Scientist: The target is the biotin carboxyl carrier protein of acetyl-CoA carboxylase from Pseudomonadota, possibly just one domain of it: MNRTLIDRLVGLLESSSLSEIEHIVDGTRIRLVKRSGVPATTLPREMPVTASEPKTATKPLTHIIRAGLTGVFYHAPSSDEPPFITLGDVVEEGQPLAIIEAMKMLNVLEADRGGKIVQIYLEDGASVEAGAPLFELQALEVSDV

The starting design is a 63-residue minibinder: GRKFSKAQREFRKKFKKMDKEYYKLRAEGKLKGSKKFQRAYFQMVKDYIKMLSEALKKRKKNN

In silico complex, binder last:
């Protein structure tokens, strides 16, 4: 599947601008082109770009889980074990998400609420500072009544 | 043993058993409705990490 795609992607980036990557990955829809043009800060606060936006204005509540201390970030208890979670996983309050090693101590990072993992900011073994974002949770399909 | 006490080794066995079952159920899509099991598993993960942290401190002291 995807190794050849990466090679083509690199070639495209060099010959043309980065503005357009629309190669289909082996029967999976990859994102289209993403060029809104205007800054649409959809993350913490929602700001419709222009009126042509669909009526889906309100985003579900999102929450960023941050490091409680400075250290080294790990996805799993050890290299021989699977990561606690991956993108798209639904987690619950109190669920272990990662480990931060500081001063030869392992500290478990837990979800402080339930939600779906929509972003993982760091890779295994990355350095992290206290307060740095680690995960972003999206509230589970909690629609307003 | 020297890396883990007897109680720690027994706990690790319980953890590994529950960990294996958790991922088995997750792969089969059967974790829904097993909230009590999931919470017990999460607690065991936390206890396991605490145990690893203590073992890590002892290795530093020895080496």
């Amino acid at each position: 599947m995807n190794r050849t795609l990466i090679d083509r992607l690199v070639g495209l980036l060099e010959s043309s601008s980065l503005s357009e990557i629309e190669h289909i990955v082996d029967g999976t829809r990859i994102r289209l082109v993403k060029r809104s043009g205007v800054p649409a800060t959809t993350l913490p606060r929602e700001m419709p770009v222009t009126a042509s936006e669909p009526k889906t204005a309100t985003k579900p509540l999102t929450h960023i889980i941050r490091a409680g201390l400075t250290g080294v970030f790990y996805h799993a208890p050890s290299s021989d074990e699977p990561p606690f979670i991956t993108l798209g996983d639904v987690v619950e309050e109190g669920q272990p998400l990662a480990i931060i090693e500081a001063m030869k101590m392992l500290n478990v990072l837990e979800a402080d609420r339930g939600g779906k993992i929509v972003q993982i900011y760091l890779e295994d073994g990355a350095s992290v500072e206290a307060g740095a974002p680690l995960f972003e949770l999206q509230a589970l399909e909690v629609s307003d009544v | 043993g020297r890396k883990f006490s007897k109680a720690q080794r027994e706990f690790r066995k319980k953890f590994k058993k529950m960990d294996k079952e958790y991922y088995k159920l997750r792969a089969e899509g059967k974790l829904k409705g097993s909230k009590k099991f999931q919470r017990a598993y999460f607690q065991m993960v936390k206890d396991y990490i605490k145990m690893l942290s203590e073992a890590l401190k002892k290795r530093k002291k020895n080496n």

How does it sit on the target?

Colleague: The structures and outcomes here are all predictions, with no measured affinities behind them. Binder helix 2 lays Phe42, Val45, Tyr48, Ile49, Leu52 and Leu56 across a largely hydrophobic target surface that includes Pro77, Phe84, Pro96, Ile99, Leu106 and Val108. Helix 1 reaches the target's Glu81, Pro83 and Asp89. The target residues at this site are all numbered 77 or higher, so lower numbers always mean the binder.

Scientist: Take Arg26→His/Lys46→Tyr/Tyr48→His/Lys60→Glu. Arg26 and Lys46 form salt bridges with target Asp89 and Glu110, while Tyr48 rests on Pro77 and Lys60 on Lys104.

Colleague: This variant is expected to hurt badly, and no reliable pose emerges. Losing two salt bridges and putting histidine on a hydrophobic contact could both contribute, but the mutations can't be separated.

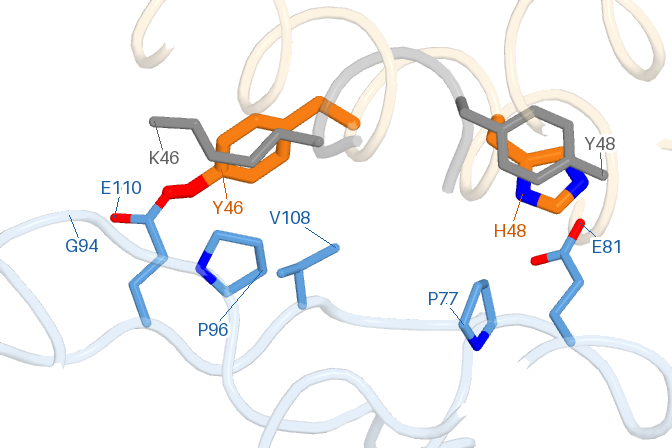
Lys46→Tyr/Tyr48→His near target Glu110 and Pro77, with old side chains gray, new ones orange and target residues blue. These views use one predicted model apiece and draw its polar contacts as dashes; the description keeps to bonds found in a majority of the models.

Scientist: What about Asp19→His/Tyr23→Leu? Asp19 has no steady partner, and Tyr23 hydrogen-bonds to the backbone of target Pro83.

Colleague: The pair is expected to help and becomes the running best. His19 lies against target Pro77, Pro82 and Phe84 and hydrogen-bonds to the Pro82 backbone. Leu23 also touches Pro82, and binder Phe15 now reaches Pro77. A ring probably suits this proline-rich, acidic loop better than a carboxylate does, though either mutation could contribute.

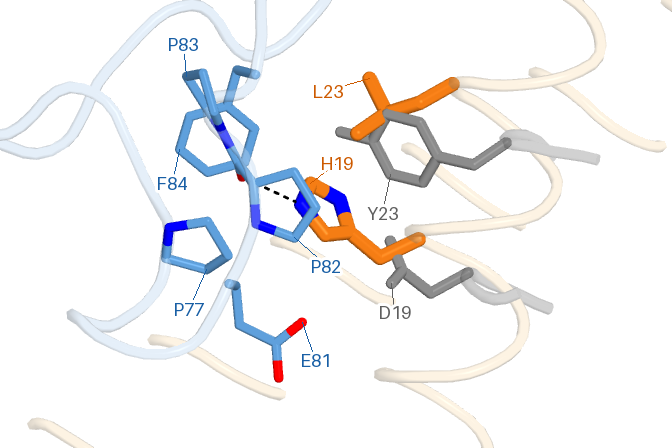
Asp19→His/Tyr23→Leu beside target Pro77, Pro82, Pro83 and Phe84.

Scientist: Next is Phe15→Ala/Gln38→Arg/Lys46→Tyr/Leu56→Phe. Phe15 touches target Pro77, Gln38 grazes Glu92, Lys46 pairs with Glu110, and Leu56 covers Lys104 and Leu106.

Colleague: These are expected to hurt severely. There is no dependable pose to inspect, but the lost ring at 15, the lost charge at 46 and the extra bulk at 56 are all plausible causes.

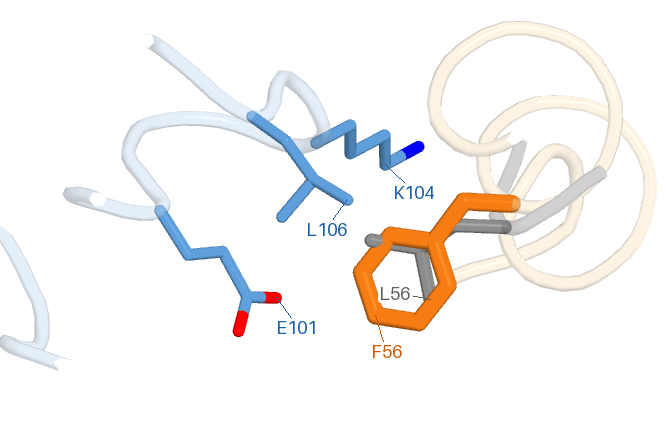
Leu56→Phe near target Glu101, Lys104 and Leu106.

Scientist: And His19→Asn/Leu23→Arg/Val45→Phe/Ser53→Arg? His19 and Leu23 meet the target loop around Pro82. Val45 sits against Phe84, Pro96 and Val108, and Ser53 bonds to the Leu106 backbone.

Colleague: That is also expected to hurt greatly, leaving the binder's placement uncertain. Large side chains at 45 and 53 may crowd the interface, while the other two mutations may loosen the packing on the loop.

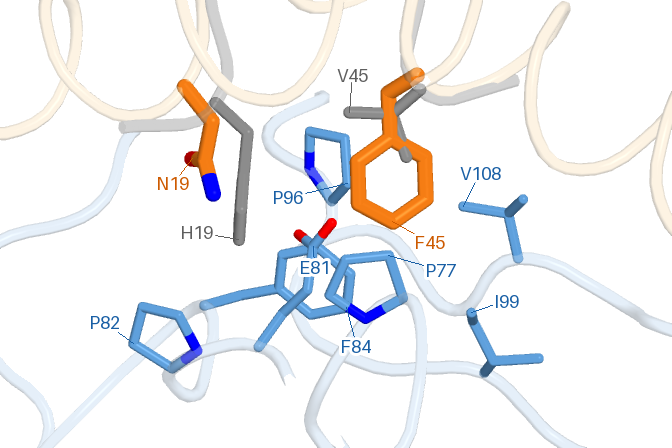
Val45→Phe/His19→Asn among target Pro77, Phe84, Pro96 and Val108.

Scientist: Consider His19→Phe/Leu23→Phe/Gln38→Arg/Lys60→Gln. The first two old residues lie on that same loop, Gln38 brushes target Glu92, and Lys60 touches Lys104.

Colleague: Little change is expected, so the running best stays. Both phenylalanines contact target Pro82 and Phe84, Arg38 forms a salt bridge with Glu92, and Gln60 still meets Lys104. The gains may be offset by losing His19's backbone bond and some packing elsewhere.

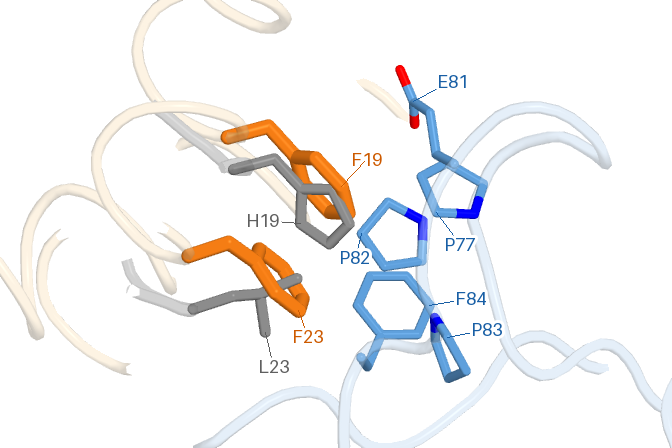
His19→Phe/Leu23→Phe beside target Pro77, Pro82 and Phe84.

Scientist: How does Leu23→Trp/Arg26→Lys/Phe42→His/Tyr48→Val fare? Leu23 touches target Pro82, and Arg26 engages Ile85, Asp89 and the Phe84 backbone. Phe42 lies across Gly94, Gln95 and Pro96, and Tyr48 on Pro77.

Colleague: It is expected to hurt. Trp23 adds contacts with target Pro83 and Thr86, Lys26 keeps only Asp89, and His42 keeps Gln95 and Pro96. Val48 has no steady contact, and binder Ile49 also leaves Pro77. Uncovering that proline may be part of the cost.

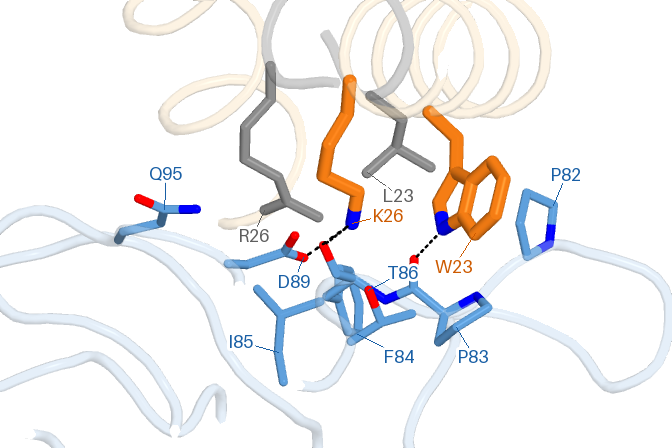
Arg26→Lys/Leu23→Trp near target Pro82, Pro83, Thr86 and Asp89.

Scientist: Then comes Lys16→Arg/Tyr41→Phe/Lys46→Thr/Leu56→Pro. Lys16 touches target Glu81, Tyr41 skims Phe84, Lys46 pairs with Glu110, and Leu56 meets Lys104 and Leu106.

Colleague: This set is expected to hurt too. The pose shifts, and although Arg16 bridges to target Asp80 and Glu81, the other three positions lose their contacts. Proline probably disturbs helix 2, and threonine cannot replace the charge facing Glu110.

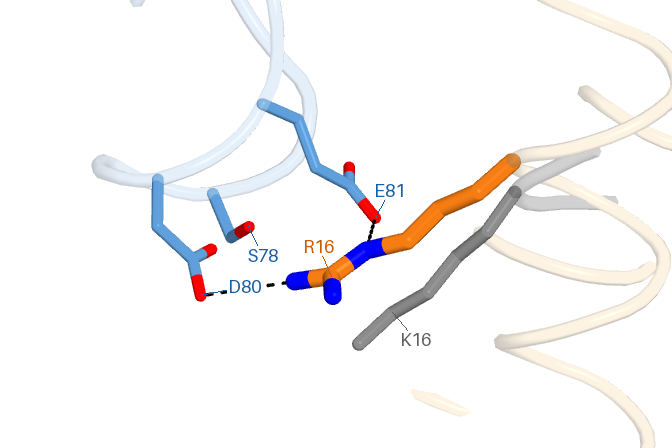
Lys16→Arg near target Ser78, Asp80 and Glu81.

Scientist: What of Arg26→Ser/Phe42→Met/Lys46→Arg/Leu52→Val? Arg26 and Lys46 pair with target Asp89 and Glu110, Phe42 covers Gly94 through Pro96, and Leu52 touches Leu106.

Colleague: Together they are expected to hurt a great deal, with no trustworthy pose. Arg46 preserves its charge, so suspicion falls more on the shorter side chains at 26 and 52 and the missing ring at 42.

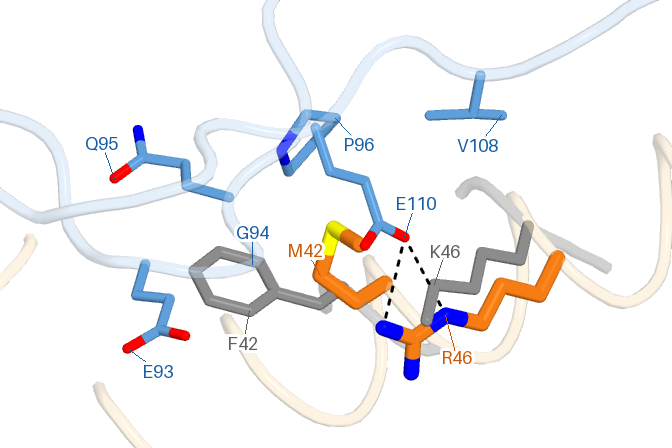
Phe42→Met/Lys46→Arg near target Gln95, Pro96 and Glu110.

Scientist: Now Arg12→Asp/Lys20→Arg/Lys46→Arg/Ile49→Val. Arg12 and Lys20 lack steady partners, Lys46 pairs with target Glu110, and Ile49 touches Pro77, Ile99, Leu106 and Val108.

Colleague: The combination is expected to help, and all four carry forward. Arg20 bonds to the target's Asp80 backbone, pairs with Glu81 and leans on Pro82. Arg46 keeps the Glu110 bridge, Val49 gives up only Pro77, and Asp12 makes no steady contact. The extra hold on the acidic loop is a possible explanation, but this variant doesn't isolate it.

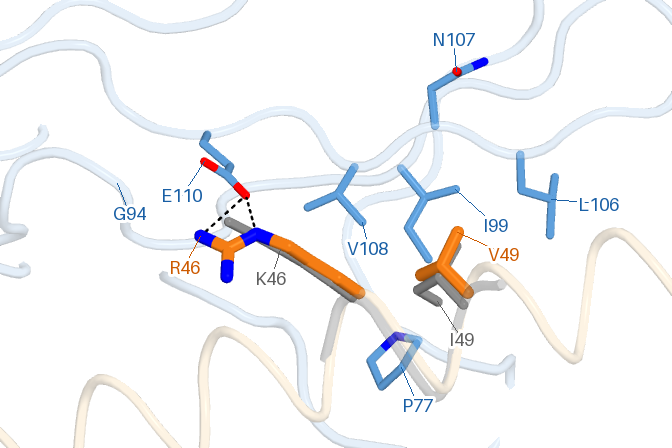
Ile49→Val/Lys46→Arg beside target Ile99, Leu106, Val108 and Glu110.

Scientist: Arg20→Lys/Val49→Ile reverses two of those. Arg20 holds target Asp80 through Pro82, and Val49 meets Ile99, Leu106 and Val108. What happens?

Colleague: The expected effect is neutral, and the running best keeps Arg20 and Val49. Lys20 now reaches target Glu81 and Pro82, without the backbone bond, and Ile49 regains Pro77. Either residue seems to serve at each position, which suggests that Asp12 or Arg46 mattered to the earlier gain, although the contacts don't show how.

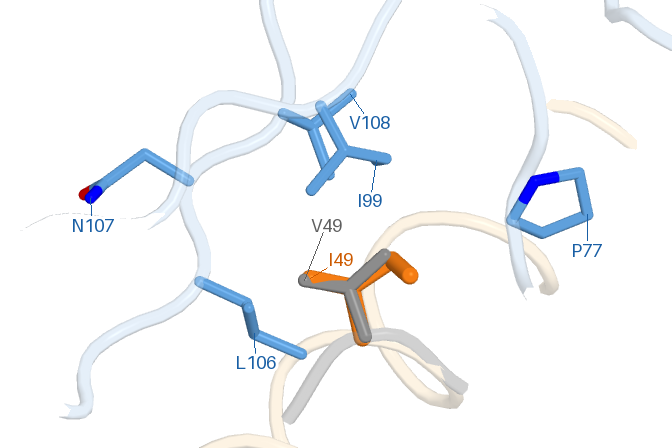
Val49→Ile among target Pro77, Ile99, Leu106 and Val108.

Scientist: And Tyr22→Thr/Phe42→Ser? Tyr22 hydrogen-bonds to target Gln95, and Phe42 spans Gly94 through Pro96.

Colleague: They are expected neither to help nor to hurt, and aren't kept. Thr22 loses contact, but in a shifted pose Ser42 bonds to the target's Gly94 backbone and touches Pro96, which binder Tyr41 now reaches too. That rearrangement may make up for the missing rings and the loss of Arg26's bridge to Asp89.

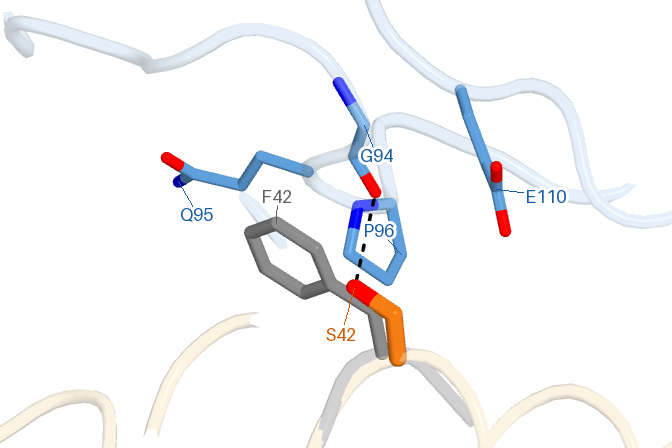
Phe42→Ser near target Gly94, Gln95 and Pro96, with the old binder laid onto the new pose.

Scientist: Next is Arg2→Leu/Arg26→Lys/Phe42→Tyr/Ser53→Asn. Arg2, in a loop, has no steady partner. Arg26 engages target Asp89 and the Phe84 backbone, Phe42 covers Gly94 through Pro96, and Ser53 bonds to the Leu106 backbone.

Colleague: This variant is expected to help, making it the running best. Tyr42 stays on target Pro96 and hydrogen-bonds to Glu92 and Gln95. Lys26 preserves both interactions, Asn53 keeps the backbone bond while touching Met105 and Leu106, and Leu2 remains unengaged. Tyrosine's hydroxyl plausibly suits the polar rim of the patch, though the credit may be shared.

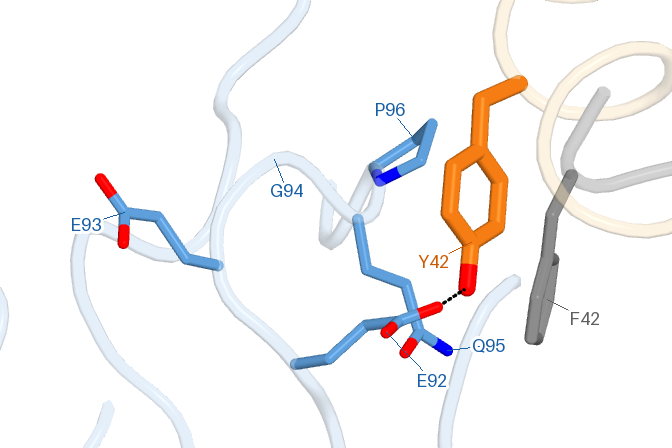
Phe42→Tyr beside target Glu92, Gln95 and Pro96.

Scientist: What about Glu10→Arg/Ser34→Leu/Gln38→Arg/Lys50→Gln? Gln38 lightly touches target Glu92, and the others have no lasting contact.

Colleague: These are expected to help as well, and they join the running best. Arg38 forms a salt bridge with target Glu92, and the binder's unchanged Arg39 now engages Glu92 and the Glu93 backbone. The other three new residues stay unengaged, so charge pairing is the likeliest reason. Still, Arg38 appeared earlier in a neutral variant and a very poor one, so its company seems to matter.

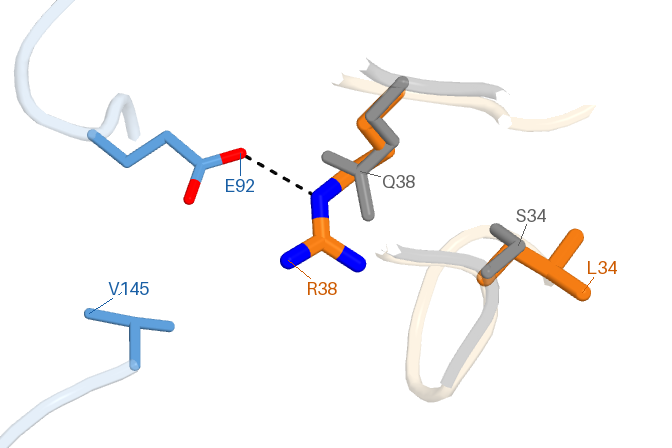
Gln38→Arg/Ser34→Leu with target Glu92 and Val145.

Scientist: Consider Lys3→Gln/Tyr22→Phe. Lys3 is a loop residue without a steady partner, and Tyr22 bonds to target Gln95.

Colleague: No real difference is expected, and neither is adopted. Phe22 only grazes target Gln95, and binder Arg39 lets go of Glu92 and Glu93. Those polar links appear dispensable.

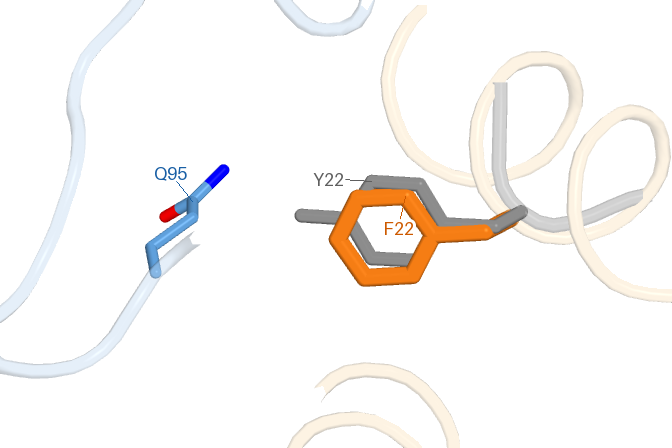
Tyr22→Phe beside target Gln95.

Scientist: How about His19→Asn/Val45→Phe/Arg46→Asn/Leu56→Tyr? His19 touches target Pro77, Glu81, Phe84 and the Pro82 backbone. Val45 meets Phe84, Pro96 and Val108, Arg46 engages Glu110 and the Gly94 backbone, and Leu56 rests on Leu106.

Colleague: That is expected to hurt substantially. The binder shifts, Asn19 retains only target Phe84, and Asn46 and Tyr56 make only glancing contacts. Phe45 adds Ile99, but its bulk may displace the helix, and binder Tyr48 loses Pro77. The earlier variant with Asn19 and Phe45 also fared very poorly, though neither mutation appears alone.

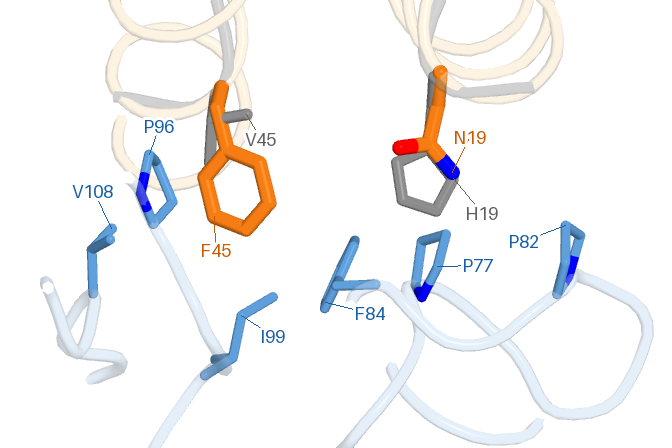
Val45→Phe/His19→Asn near target Pro77, Phe84, Pro96 and Ile99, with the old binder laid onto the new pose.

Scientist: And Lys3→Gln/Lys24→Arg? Neither lysine, in the loop or in helix 1, steadily touches the target.

Colleague: Predicted binding is essentially unchanged, so the running best stands. Binder Arg20 slips off target Pro82, but neither new residue makes a steady contact, which probably explains the indifference.

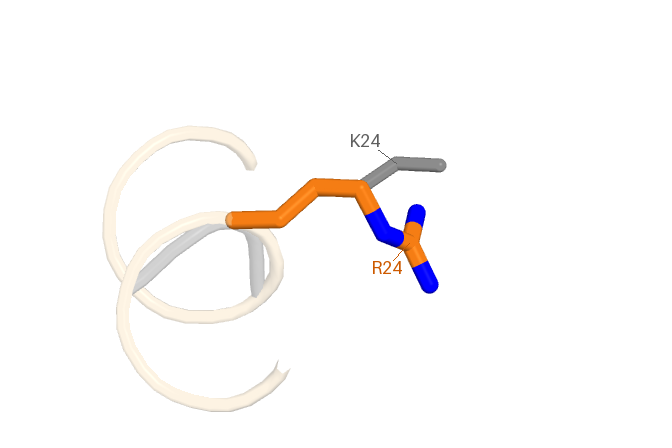
Lys24→Arg, with no target residue close enough to draw.

Scientist: Which design comes out best overall?

Colleague: The one completed by Glu10→Arg/Ser34→Leu/Gln38→Arg/Lys50→Gln. It also carries Leu2, Asp12, His19, Arg20, Leu23, Lys26, Tyr42, Arg46, Val49 and Asn53. It is predicted to bind far better than the start, with a confidently modelled interface: GLKFSKAQRRFDKKFKKMHREYLKLKAEGKLKGLKKFRRAYYQMVRDYVQMLNEALKKRKKNN

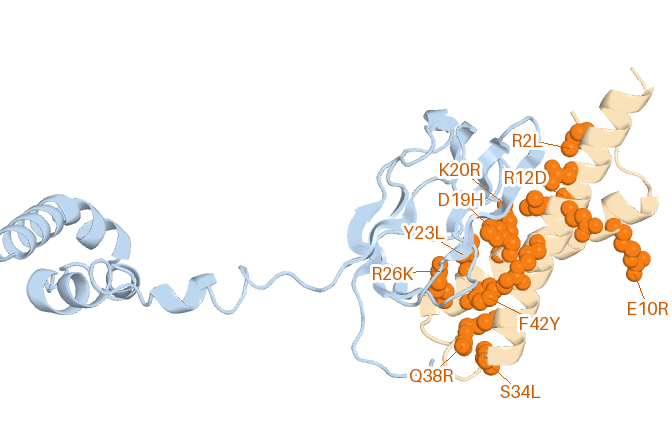
The whole final complex, with the target pale blue, the binder pale orange and side chains that differ from the start as orange spheres.

Scientist: So what does this target want from a binder?

Colleague: The predictions favor a hydrophobic stripe on helix 2: compact Val45 and valine or isoleucine at 49 over target Val108 and its neighbors, Tyr48 on Pro77, and Leu52 and Leu56 on Leu106. At its edges, they favor Tyr42 bonding to Glu92 and Gln95, and Asn53 or serine bonding to the Leu106 backbone. On helix 1, they favor a ring at 19 and a hydrophobic residue at 23 against the target's proline-rich loop.

Around that core, they favor positive side chains facing the target's acids: 20 at Glu81, 26 at Asp89, 38 at Glu92 and 46 at Glu110. They disfavor removing the charge at 46, putting asparagine at 19, enlarging 45, shrinking 48 or 52, and placing proline or an aromatic ring at 56. Because those mutations all came in groups, each warning is an inference from the variants that contain it.